Mutating an antibody against nuclear transport factor 2

The surface this antibody covers combines an acidic loop, a neighbouring helix and a stretch of hydrophobic side chains on strands and loops. It belongs to nuclear transport factor 2 from Cyanobacteriota, and the sequence may represent just one domain. Every structure here is a prediction, and every binding outcome is inferred from those structures without measurement.

Target sequence: MTAAIDLPASFHREPTIHRYFESFNRQEFTTTASLFAPDGALLAPFEDPVVGYAAILDYLQREAPGMEANPRGLETTADVDAEADDLKGHRQIIVKGSVKAVVFNVNVAWTFQLDADDRIQRVRVKLLASLEDLIQFRPQPVGEKP

Starting antibody Fv: VH: QVQLKQSDAELVKPGASVKISCKASGYPSIYFIMHWVKQKPEQGLDWIGYIRIRTGEAKYNEKFKDKVTLTADKSSSTASMHLNSLTSEDSAVYFCKRLSMSGLYWGQGTTLTVSS VL: DILMTQSHKFMSTSVGDRVSITCKASQDDNEIIAWYQQKPGRSPKVLIYSANNRYTGVPDRFTGSGSGTDFTLTISNVQSEDLTDYFCQQEDEYTETFGVGTKLELK

Modelled complex:
Amino acid sequence: MTAAIDLPASFHREPTIHRYFESFNRQEFTTTASLFAPDGALLAPFEDPVVGYAAILDYLQREAPGMEANPRGLETTADVDAEADDLKGHRQIIVKGSVKAVVFNVNVAWTFQLDADDRIQRVRVKLLASLEDLIQFRPQPVGEKP
Amino acid sequence: QVQLKQSDAELVKPGASVKISCKASGYPSIYFIMHWVKQKPEQGLDWIGYIRIRTGEAKYNEKFKDKVTLTADKSSSTASMHLNSLTSEDSAVYFCKRLSMSGLYWGQGTTLTVSS
Amino acid sequence: DILMTQSHKFMSTSVGDRVSITCKASQDDNEIIAWYQQKPGRSPKVLIYSANNRYTGVPDRFTGSGSGTDFTLTISNVQSEDLTDYFCQQEDEYTETFGVGTKLELK
Repeated sequence: MTAAIDLPASFHREPTIHRYFESFNRQEFTTTASLFAPDGALLAPFEDPVVGYAAILDYLQREAPGMEANPRGLETTADVDAEADDLKGHRQIIVKGSVKAVVFNVNVAWTFQLDADDRIQRVRVKLLASLEDLIQFRPQPVGEKP
Repeated sequence: QVQLKQSDAELVKPGASVKISCKASGYPSIYFIMHWVKQKPEQGLDWIGYIRIRTGEAKYNEKFKDKVTLTADKSSSTASMHLNSLTSEDSAVYFCKRLSMSGLYWGQGTTLTVSS
Repeated sequence: DILMTQSHKFMSTSVGDRVSITCKASQDDNEIIAWYQQKPGRSPKVLIYSANNRYTGVPDRFTGSGSGTDFTLTISNVQSEDLTDYFCQQEDEYTETFGVGTKLELK
């Protein structure tokens, strides 16, 4: 067994996201797919949304072997104020980093939306145009065109 | 390894319609988007549009919206491009193209010749 | 729509030279930029993606650079097989636009 990949300490406060990257990089795609809500969606670059455990598992098994995700930072978007304390169940967390695939090495942003049970309701993977976008990343609004 | 295989070259008369197909093989998912590109001799590449294989939803470059109709058959992972009311301006090589995190794939091209 | 302008349709060079092919976008909206090589009768081959990353298997002599609206493909130590056509491409929300191409010829 090679040494485990260490994620920045901030990732330990987000166990679902930590497990996402850990399982993805070990190619344990059944674990990766299990982190999604029953109707959860993976929005990979260049492709349709993939919805549900079986579809996500099948998709990852076909498209993800040999990929290595290298998350470098994690940011929570602004949480609710006092008037919005009852906006439970939906948190947005933005991770910046890179993906090394067989034919690509690209800078990306993962935008995770987690439900009340800390399951992934949606994760969008968006390519960053340049290194400057990676360093100076601003959160991508939910519902932006693919 | 995914491959895109296009239908054979076509020689057609002005005013006719033609269908150019592109089949994805090599264990593809159904979640990919197929792009189409036109290339006239000694000219650059013109993006025609794309189709979502799973849903059949297509989007077109405005330049081609009245010329081209895209269809898809997810069970065979085949996208098709239908060109209507052919003129000599439609004579070109047409490519299908797919991009995914696993690779960038181009079909071999289909030459369309519209001869009066 | 974003227009991609390659100002030189033809460029002359010699084997062993260094040549730079330019592409200008009509707007700076952080679009994804790629460079393609195309030989006669063949499909385009990607050389560079995301402005400055070499696709797997592309020789080190091919380098992409630039940002904003100005992008450059540089070929160092030009080889005879490099004397062909080069296109830039942008992609924005699955919409694609290509430059008209630059043919690299023997001087």

Heavy-chain residues carry the prefix H: and light-chain residues L:, while unprefixed residues belong to the target. Numbering runs sequentially along each chain. Each mutant is built on and compared with the reference, the best design so far, which begins as the starting antibody.

L:p.Glu31Val removes a CDR-L1 acid that only grazes Ala129. Is the predicted effect on binding a gain, a loss or neutral?

Result: Neutral. Valine makes no lasting contact with the target, and the position probably lies too far toward the edge to matter much. The reference stays.

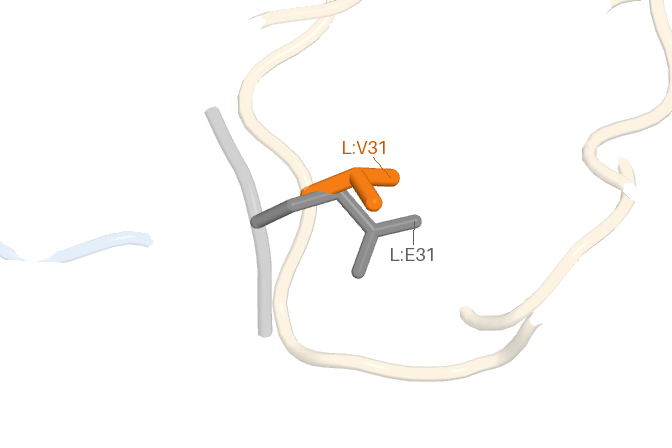
L:p.Glu31Val, with no target residue near enough to draw; in the close-ups, old side chains are gray, new ones orange and target residues blue. These views use one predicted model apiece and draw its polar contacts as dashes; the text follows the consensus of the predictions, so the two can differ.

H:p.Ser29Asn, L:p.Asn30Asp and L:p.Glu91Tyr come together. The CDR-H1 serine brushes Glu47, Tyr59, Arg62 and Glu63, the CDR-L1 asparagine brushes Ala129 and Asp133, and the CDR-L3 glutamate brushes Phe46. Is this mutant predicted to hold the target more tightly?

Result: Seemingly yes, and it becomes the reference. H:Asn29 rests against Tyr59 and hydrogen-bonds to Glu63, L:Tyr91 packs against Phe46, and L:Asp30 only skims Ala129. An amide donor suits a carboxylate, and an aromatic ring suits phenylalanine better than an acid does. Either could help, but no mutation can be credited alone.

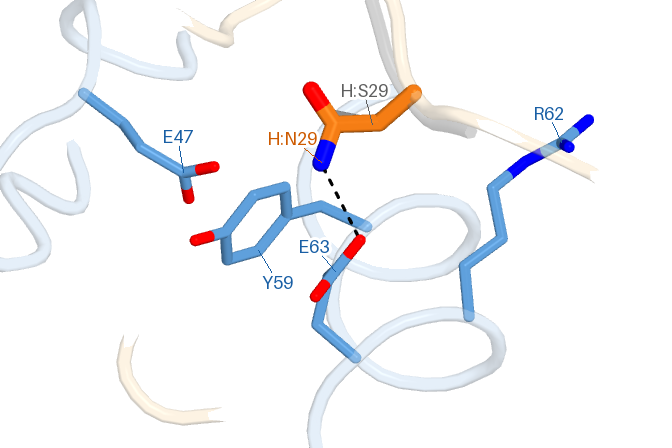
H:p.Ser29Asn with target Glu47, Tyr59, Arg62 and Glu63.

In the reference, H:Ile33 of CDR-H1 lies against Glu47, H:Ser102 of CDR-H3 hydrogen-bonds to Glu63, and L:Glu93 of CDR-L3 has no stable partner. Which prediction fits H:p.Ile33Glu with H:p.Ser102Ala and L:p.Glu93Asp: beneficial, detrimental or neutral?

Result: Neutral. H:Glu33 packs against Phe46, makes a backbone hydrogen bond with it and forms a salt bridge with Lys145, which L:Asp93 also contacts. Alanine cannot keep the hydrogen bond to Glu63, and H:Arg52 loses its salt bridge with Asp48. Gains and losses may cancel, and the reference is unchanged.

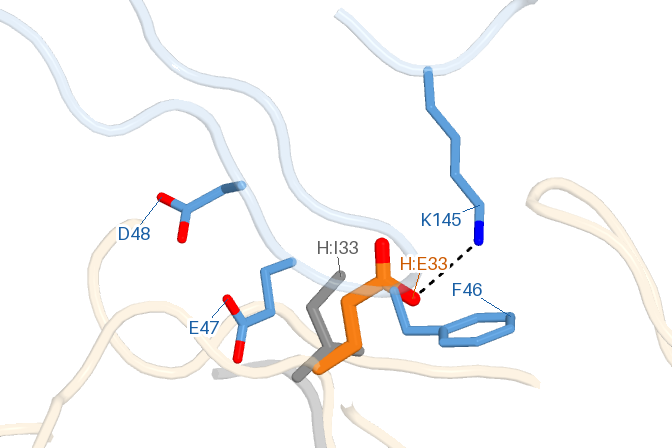
H:p.Ile33Glu with target Phe46, Glu47, Asp48 and Lys145.

L:p.Tyr55Val shrinks a CDR-L2 residue that leans on Val103 and Phe104. Does it leave the predicted affinity intact?

Result: Yes, predicted affinity is intact. Valine hardly reaches either residue, but neighbouring L:Thr56 gains a backbone hydrogen bond with Val103, which may compensate. The reference keeps its tyrosine.

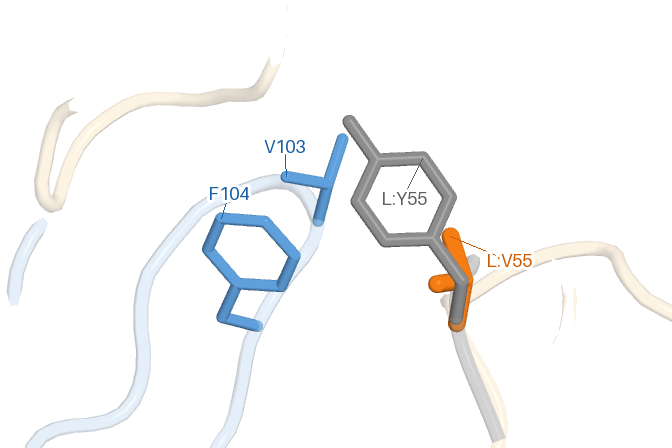
L:p.Tyr55Val with target Val103 and Phe104.

H:p.Ile33Arg replaces the isoleucine lying against Glu47, while L:p.Glu31Val again removes the glutamate grazing Ala129. Should the pair be labelled a predicted gain, a loss or neutral?

Result: Gain, and both mutations enter the reference. H:Arg33 packs against Phe46 and Glu47, hydrogen-bonds to the Glu47 backbone and forms a salt bridge with Asp48. Nearby, H:Phe32 settles against Glu47, the H:Pro28 backbone bonds to Arg62, and L:Glu93 bonds to the Phe46 backbone. L:Val31 remains marginal and was neutral alone on the starting antibody, so arginine is the likelier cause. Its positive charge complements the acidic loop in a way that neither isoleucine nor glutamate can.

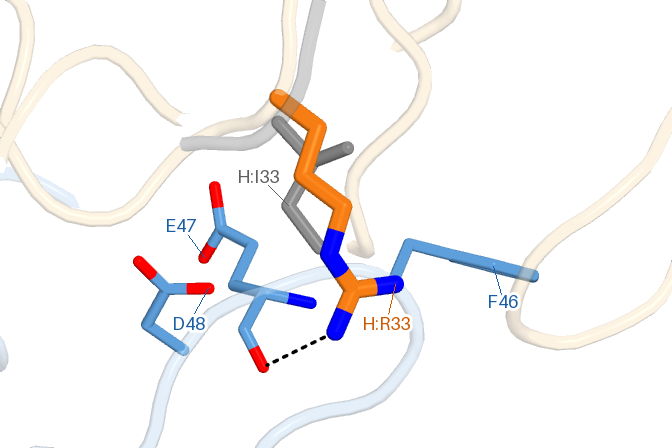
H:p.Ile33Arg with target Phe46, Glu47 and Asp48.

H:p.Tyr31Arg alters a CDR-H1 residue that packs against Asp48, Val50 and Tyr59 and shares a backbone hydrogen bond with Asp48. Is the modelled grip on the target tighter?

Result: Seemingly not; it loosens, and the mutant is set aside. Arginine keeps the Asp48 and Val50 contacts but loses Tyr59. Along the loop, H:Tyr27 shifts from Arg62 to Glu63, and the bonds from H:Pro28 to Arg62 and H:Asn29 to Glu63 disappear. The tyrosine probably helps seat CDR-H1 against the helix, and a positive charge does not make up for it.

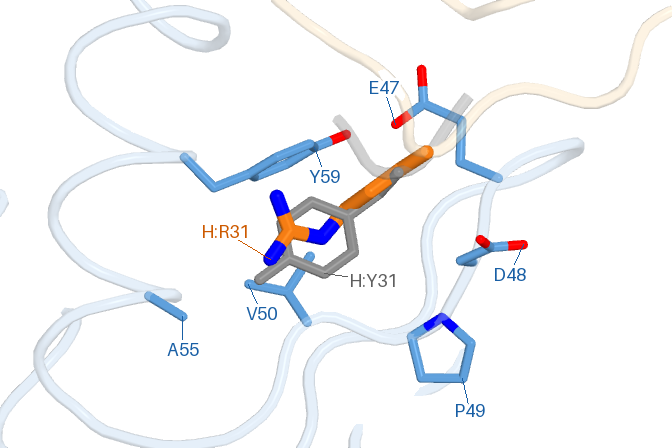
H:p.Tyr31Arg with target Glu47, Asp48, Pro49, Val50, Ala55 and Tyr59.

H:Gly103 in CDR-H3 skims Val103 and Phe104, and L:Asn53 in CDR-L2 skims Asn105. The framework residue L:Tyr49 covers Phe104, Asn105 and Val106 and hydrogen-bonds to the Asn105 backbone. Is the combination of H:p.Gly103Phe, L:p.Tyr49Trp and L:p.Asn53Thr predicted to be beneficial, detrimental or neutral?

Result: Neutral, so the reference stands. L:Trp49 packs against Phe46, Phe104 and Leu127, while L:Thr53 takes over the bond to Asn105. H:Phe103 makes only glancing contact, and heavy-chain hydrogen bonds to Glu47, Arg62 and Glu63 are lost. The extra bulk seems to rearrange the interface without improving it.

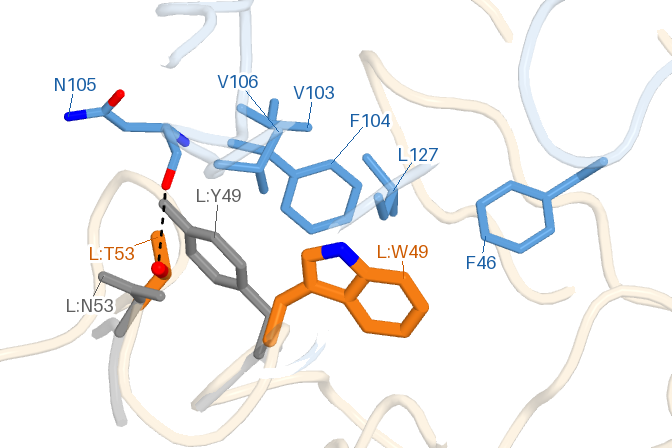
L:p.Tyr49Trp and L:p.Asn53Thr with target Phe46, Val103, Phe104, Asn105, Val106 and Leu127.

H:p.Pro28Ile and H:p.Asn29Ser change adjacent CDR-H1 residues. The proline backbone bonds to Arg62, while the asparagine hydrogen-bonds to Glu47 and Glu63 and packs against Tyr59 and Glu63. Is predicted affinity preserved?

Result: Yes, it is about the same, and the reference stays. H:Ile28 loses the Arg62 bond and H:Phe32 leaves Glu47, but H:Ser29 still packs against Tyr59 and hydrogen-bonds to Glu63. In this setting, either small polar residue appears able to serve at H:29.

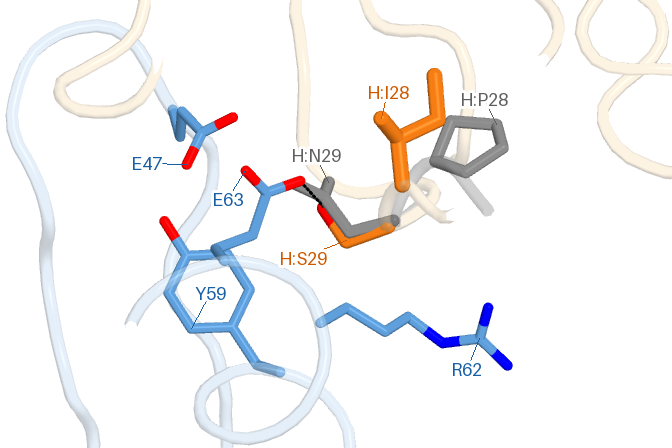
H:p.Asn29Ser and H:p.Pro28Ile with target Glu47, Tyr59, Arg62 and Glu63.

L:p.Asp92Ser removes a CDR-L3 charge that only just reaches Phe46. Is the computed change in binding a gain, a loss or neutral?

Result: Neutral, and it is not carried forward. Serine is equally peripheral. Elsewhere, H:Leu104 meets Phe104 and L:Asp30 pairs with Lys126, while H:Arg33 loses its salt bridge and H:Ser102 and L:Glu93 lose hydrogen bonds. These shifts may offset one another.

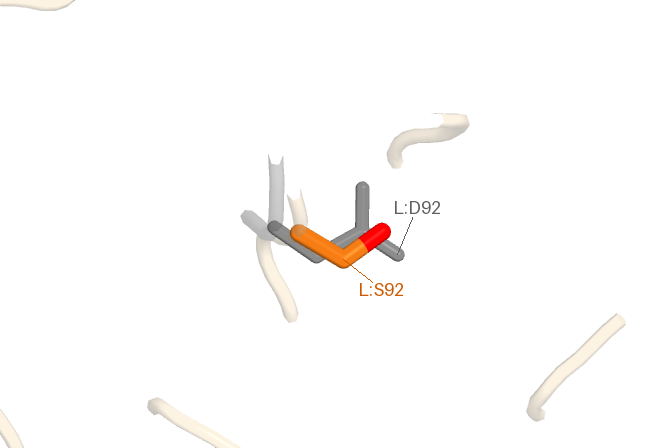
L:p.Asp92Ser, with no target residue near enough to draw.

H:p.Tyr31Phe takes the hydroxyl off the ring that lies against Asp48, Val50 and Tyr59. With it come H:p.Ser100Tyr, at a CDR-H3 serine brushing Phe46, Glu47, Glu63 and Phe104, and H:p.Gly103Asn, at the glycine skimming Val103 and Phe104. Is this mutant expected to hold on more tightly?

Result: Seemingly not; its predicted grip weakens, and the reference remains. H:Phe31 keeps the tyrosine's contacts, H:Tyr100 packs against Glu47, Glu63 and Met67, and H:Asn103 meets Phe104. However, H:Met101 trades Met67 for Phe104, H:Leu99 leaves Phe104, and H:Asn29 loses its bond to Glu47. Crowding in CDR-H3 is a plausible cause, though a role for the missing hydroxyl cannot be excluded.

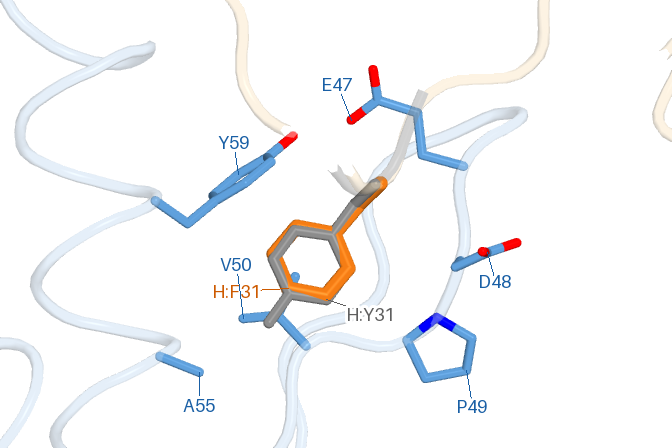
H:p.Tyr31Phe with target Glu47, Asp48, Pro49, Val50, Ala55 and Tyr59.

H:p.Arg52Lys replaces a CDR-H2 arginine that packs against Asp48 and forms a salt bridge with it. Which label does the prediction give: beneficial, detrimental or neutral?

Result: Neutral. Lysine keeps both interactions, suggesting that either positive side chain will do. Small shifts in CDR-H1 bring no net change, and the reference keeps arginine.

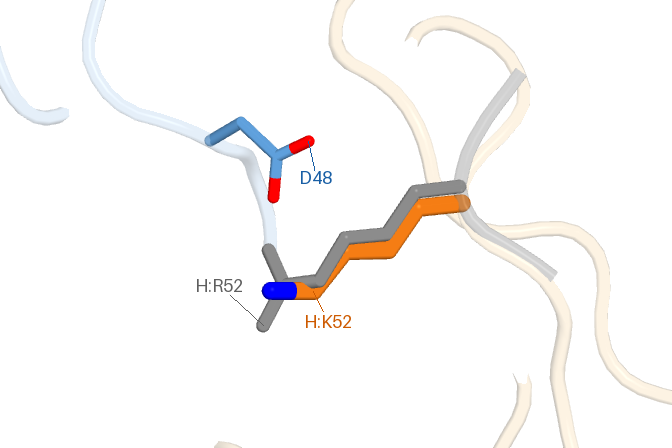
H:p.Arg52Lys with target Asp48.

H:p.Tyr31Trp enlarges the ring against Asp48, Val50 and Tyr59. It is combined with H:p.Arg98Thr, at a CDR-H3 arginine forming salt bridges with Glu47 and Glu63, and L:p.Glu93Arg, at the glutamate bonded to the Phe46 backbone. Does predicted affinity survive intact?

Result: No, predicted affinity drops sharply, and the mutant is discarded. H:Trp31 retains Val50 and Tyr59 but loses Asp48, including the backbone bond. Neither H:Thr98 nor L:Arg93 finds a steady partner, H:Asn29 lets go of Glu47 and Tyr59, and H:Glu57 sits close to the like-charged Asp48. Losing the arginine between two target acids is a likely contributor, but the mutations cannot be separated.

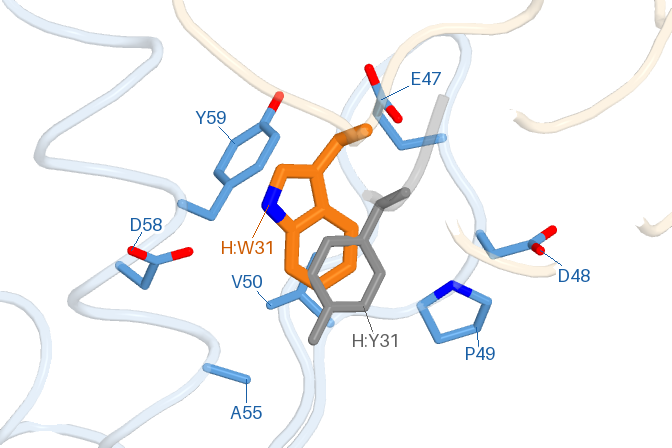
H:p.Tyr31Trp with target Glu47, Asp48, Pro49, Val50, Ala55, Asp58 and Tyr59.

H:p.Leu99Asn puts a polar amide in place of a CDR-H3 leucine that packs against Phe46 and Phe104. Is that a predicted gain, a loss or neutral?

Result: Gain, and this mutant becomes the reference. Asparagine keeps only Phe46, but H:Leu104 now packs against Phe104, and H:Met101 exchanges Val106 for Val108 and Val125. H:Ser102 and L:Glu93 lose their hydrogen bonds to the target. The asparagine's own contacts do not explain the gain; it may let the loop seat methionine better among the hydrophobic strand residues.

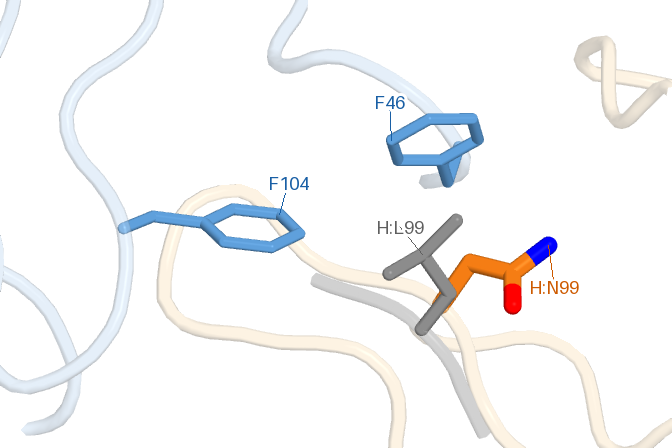
H:p.Leu99Asn with target Phe46 and Phe104.

L:p.Thr56Phe enlarges a CDR-L2 residue resting on Val103. Does the prediction show a tighter hold?

Result: Seemingly not; the grip stays similar, and the reference is kept. Phenylalanine rests on the same valine, while H:Met101 slips off Val125. The larger ring apparently finds no further surface to use.

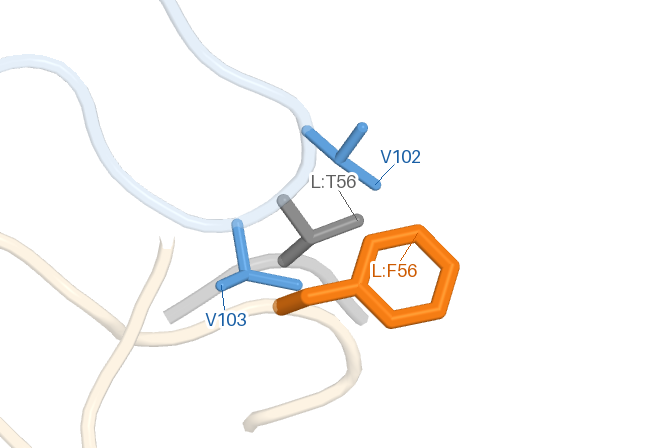
L:p.Thr56Phe with target Val102 and Val103.

H:p.Gly103Ile, L:p.Tyr49Arg and L:p.Tyr55His all face the region around Phe104. The glycine skims Val103 and Phe104, L:Tyr49 covers Phe104 through Val106 and bonds to the Asn105 backbone, and L:Tyr55 leans on Val103 and Phe104. Is the set predicted to be beneficial, detrimental or neutral?

Result: Neutral, and the reference stays. None of the new residues holds a steady contact, and H:Arg98 loses its salt bridge with Glu63. Meanwhile H:Ser102 reaches Phe104, H:Met101 regains Val106 and L:Asn53 bonds to the Asn105 backbone. Neighbours may be filling in, though the contacts do not fully explain why so much can be lost at no predicted cost.

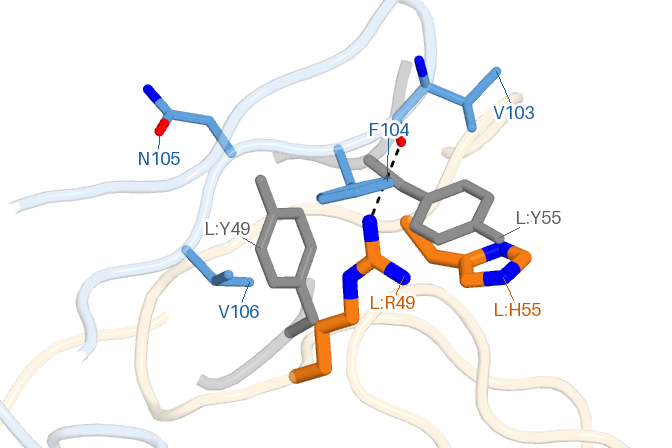
L:p.Tyr49Arg and L:p.Tyr55His with target Val103, Phe104, Asn105 and Val106.

The best design overall is the H:p.Leu99Asn mutant, which also carries H:p.Ser29Asn, H:p.Ile33Arg, L:p.Asn30Asp, L:p.Glu31Val and L:p.Glu91Tyr. It is predicted to bind far better than the starting antibody, and its interface is modelled with confidence.

Final antibody Fv: VH: QVQLKQSDAELVKPGASVKISCKASGYPNIYFRMHWVKQKPEQGLDWIGYIRIRTGEAKYNEKFKDKVTLTADKSSSTASMHLNSLTSEDSAVYFCKRNSMSGLYWGQGTTLTVSS VL: DILMTQSHKFMSTSVGDRVSITCKASQDDDVIIAWYQQKPGRSPKVLIYSANNRYTGVPDRFTGSGSGTDFTLTISNVQSEDLTDYFCQQYDEYTETFGVGTKLELK

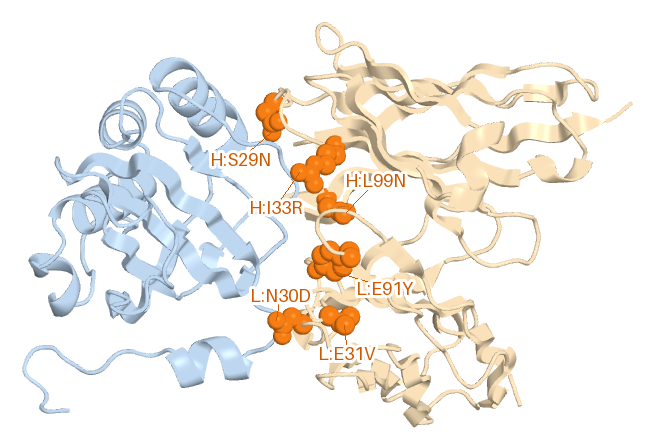
The final complex, with the target pale blue, the antibody pale orange and side chains that differ from the start as orange spheres.

The predictions favor positive side chains facing the target's acids: arginine at H:33 and arginine or lysine at H:52 for Asp48, and arginine at H:98 for Glu47 and Glu63. They favor tyrosine at H:31, lying across Asp48, Val50 and Tyr59, and a small hydrogen-bonding residue at H:29 for Glu63. On the hydrophobic surface, the favored arrangement has methionine at H:101 reaching Pro45, Met67, Val99, Val108, Val125 and Leu127, with asparagine at H:99 and tyrosine at L:91 against Phe46. Light-chain positions 31, 49, 55, 56 and 92 look tolerant, but the substitutions tried there offer no clear gain.

The predictions argue against replacing H:Tyr31, since every mutant doing so fares worse, although only the arginine is tested alone. With less certainty, they also argue against removing H:Arg98, crowding CDR-H3 at H:100, and bringing the antibody's acids close to Asp48.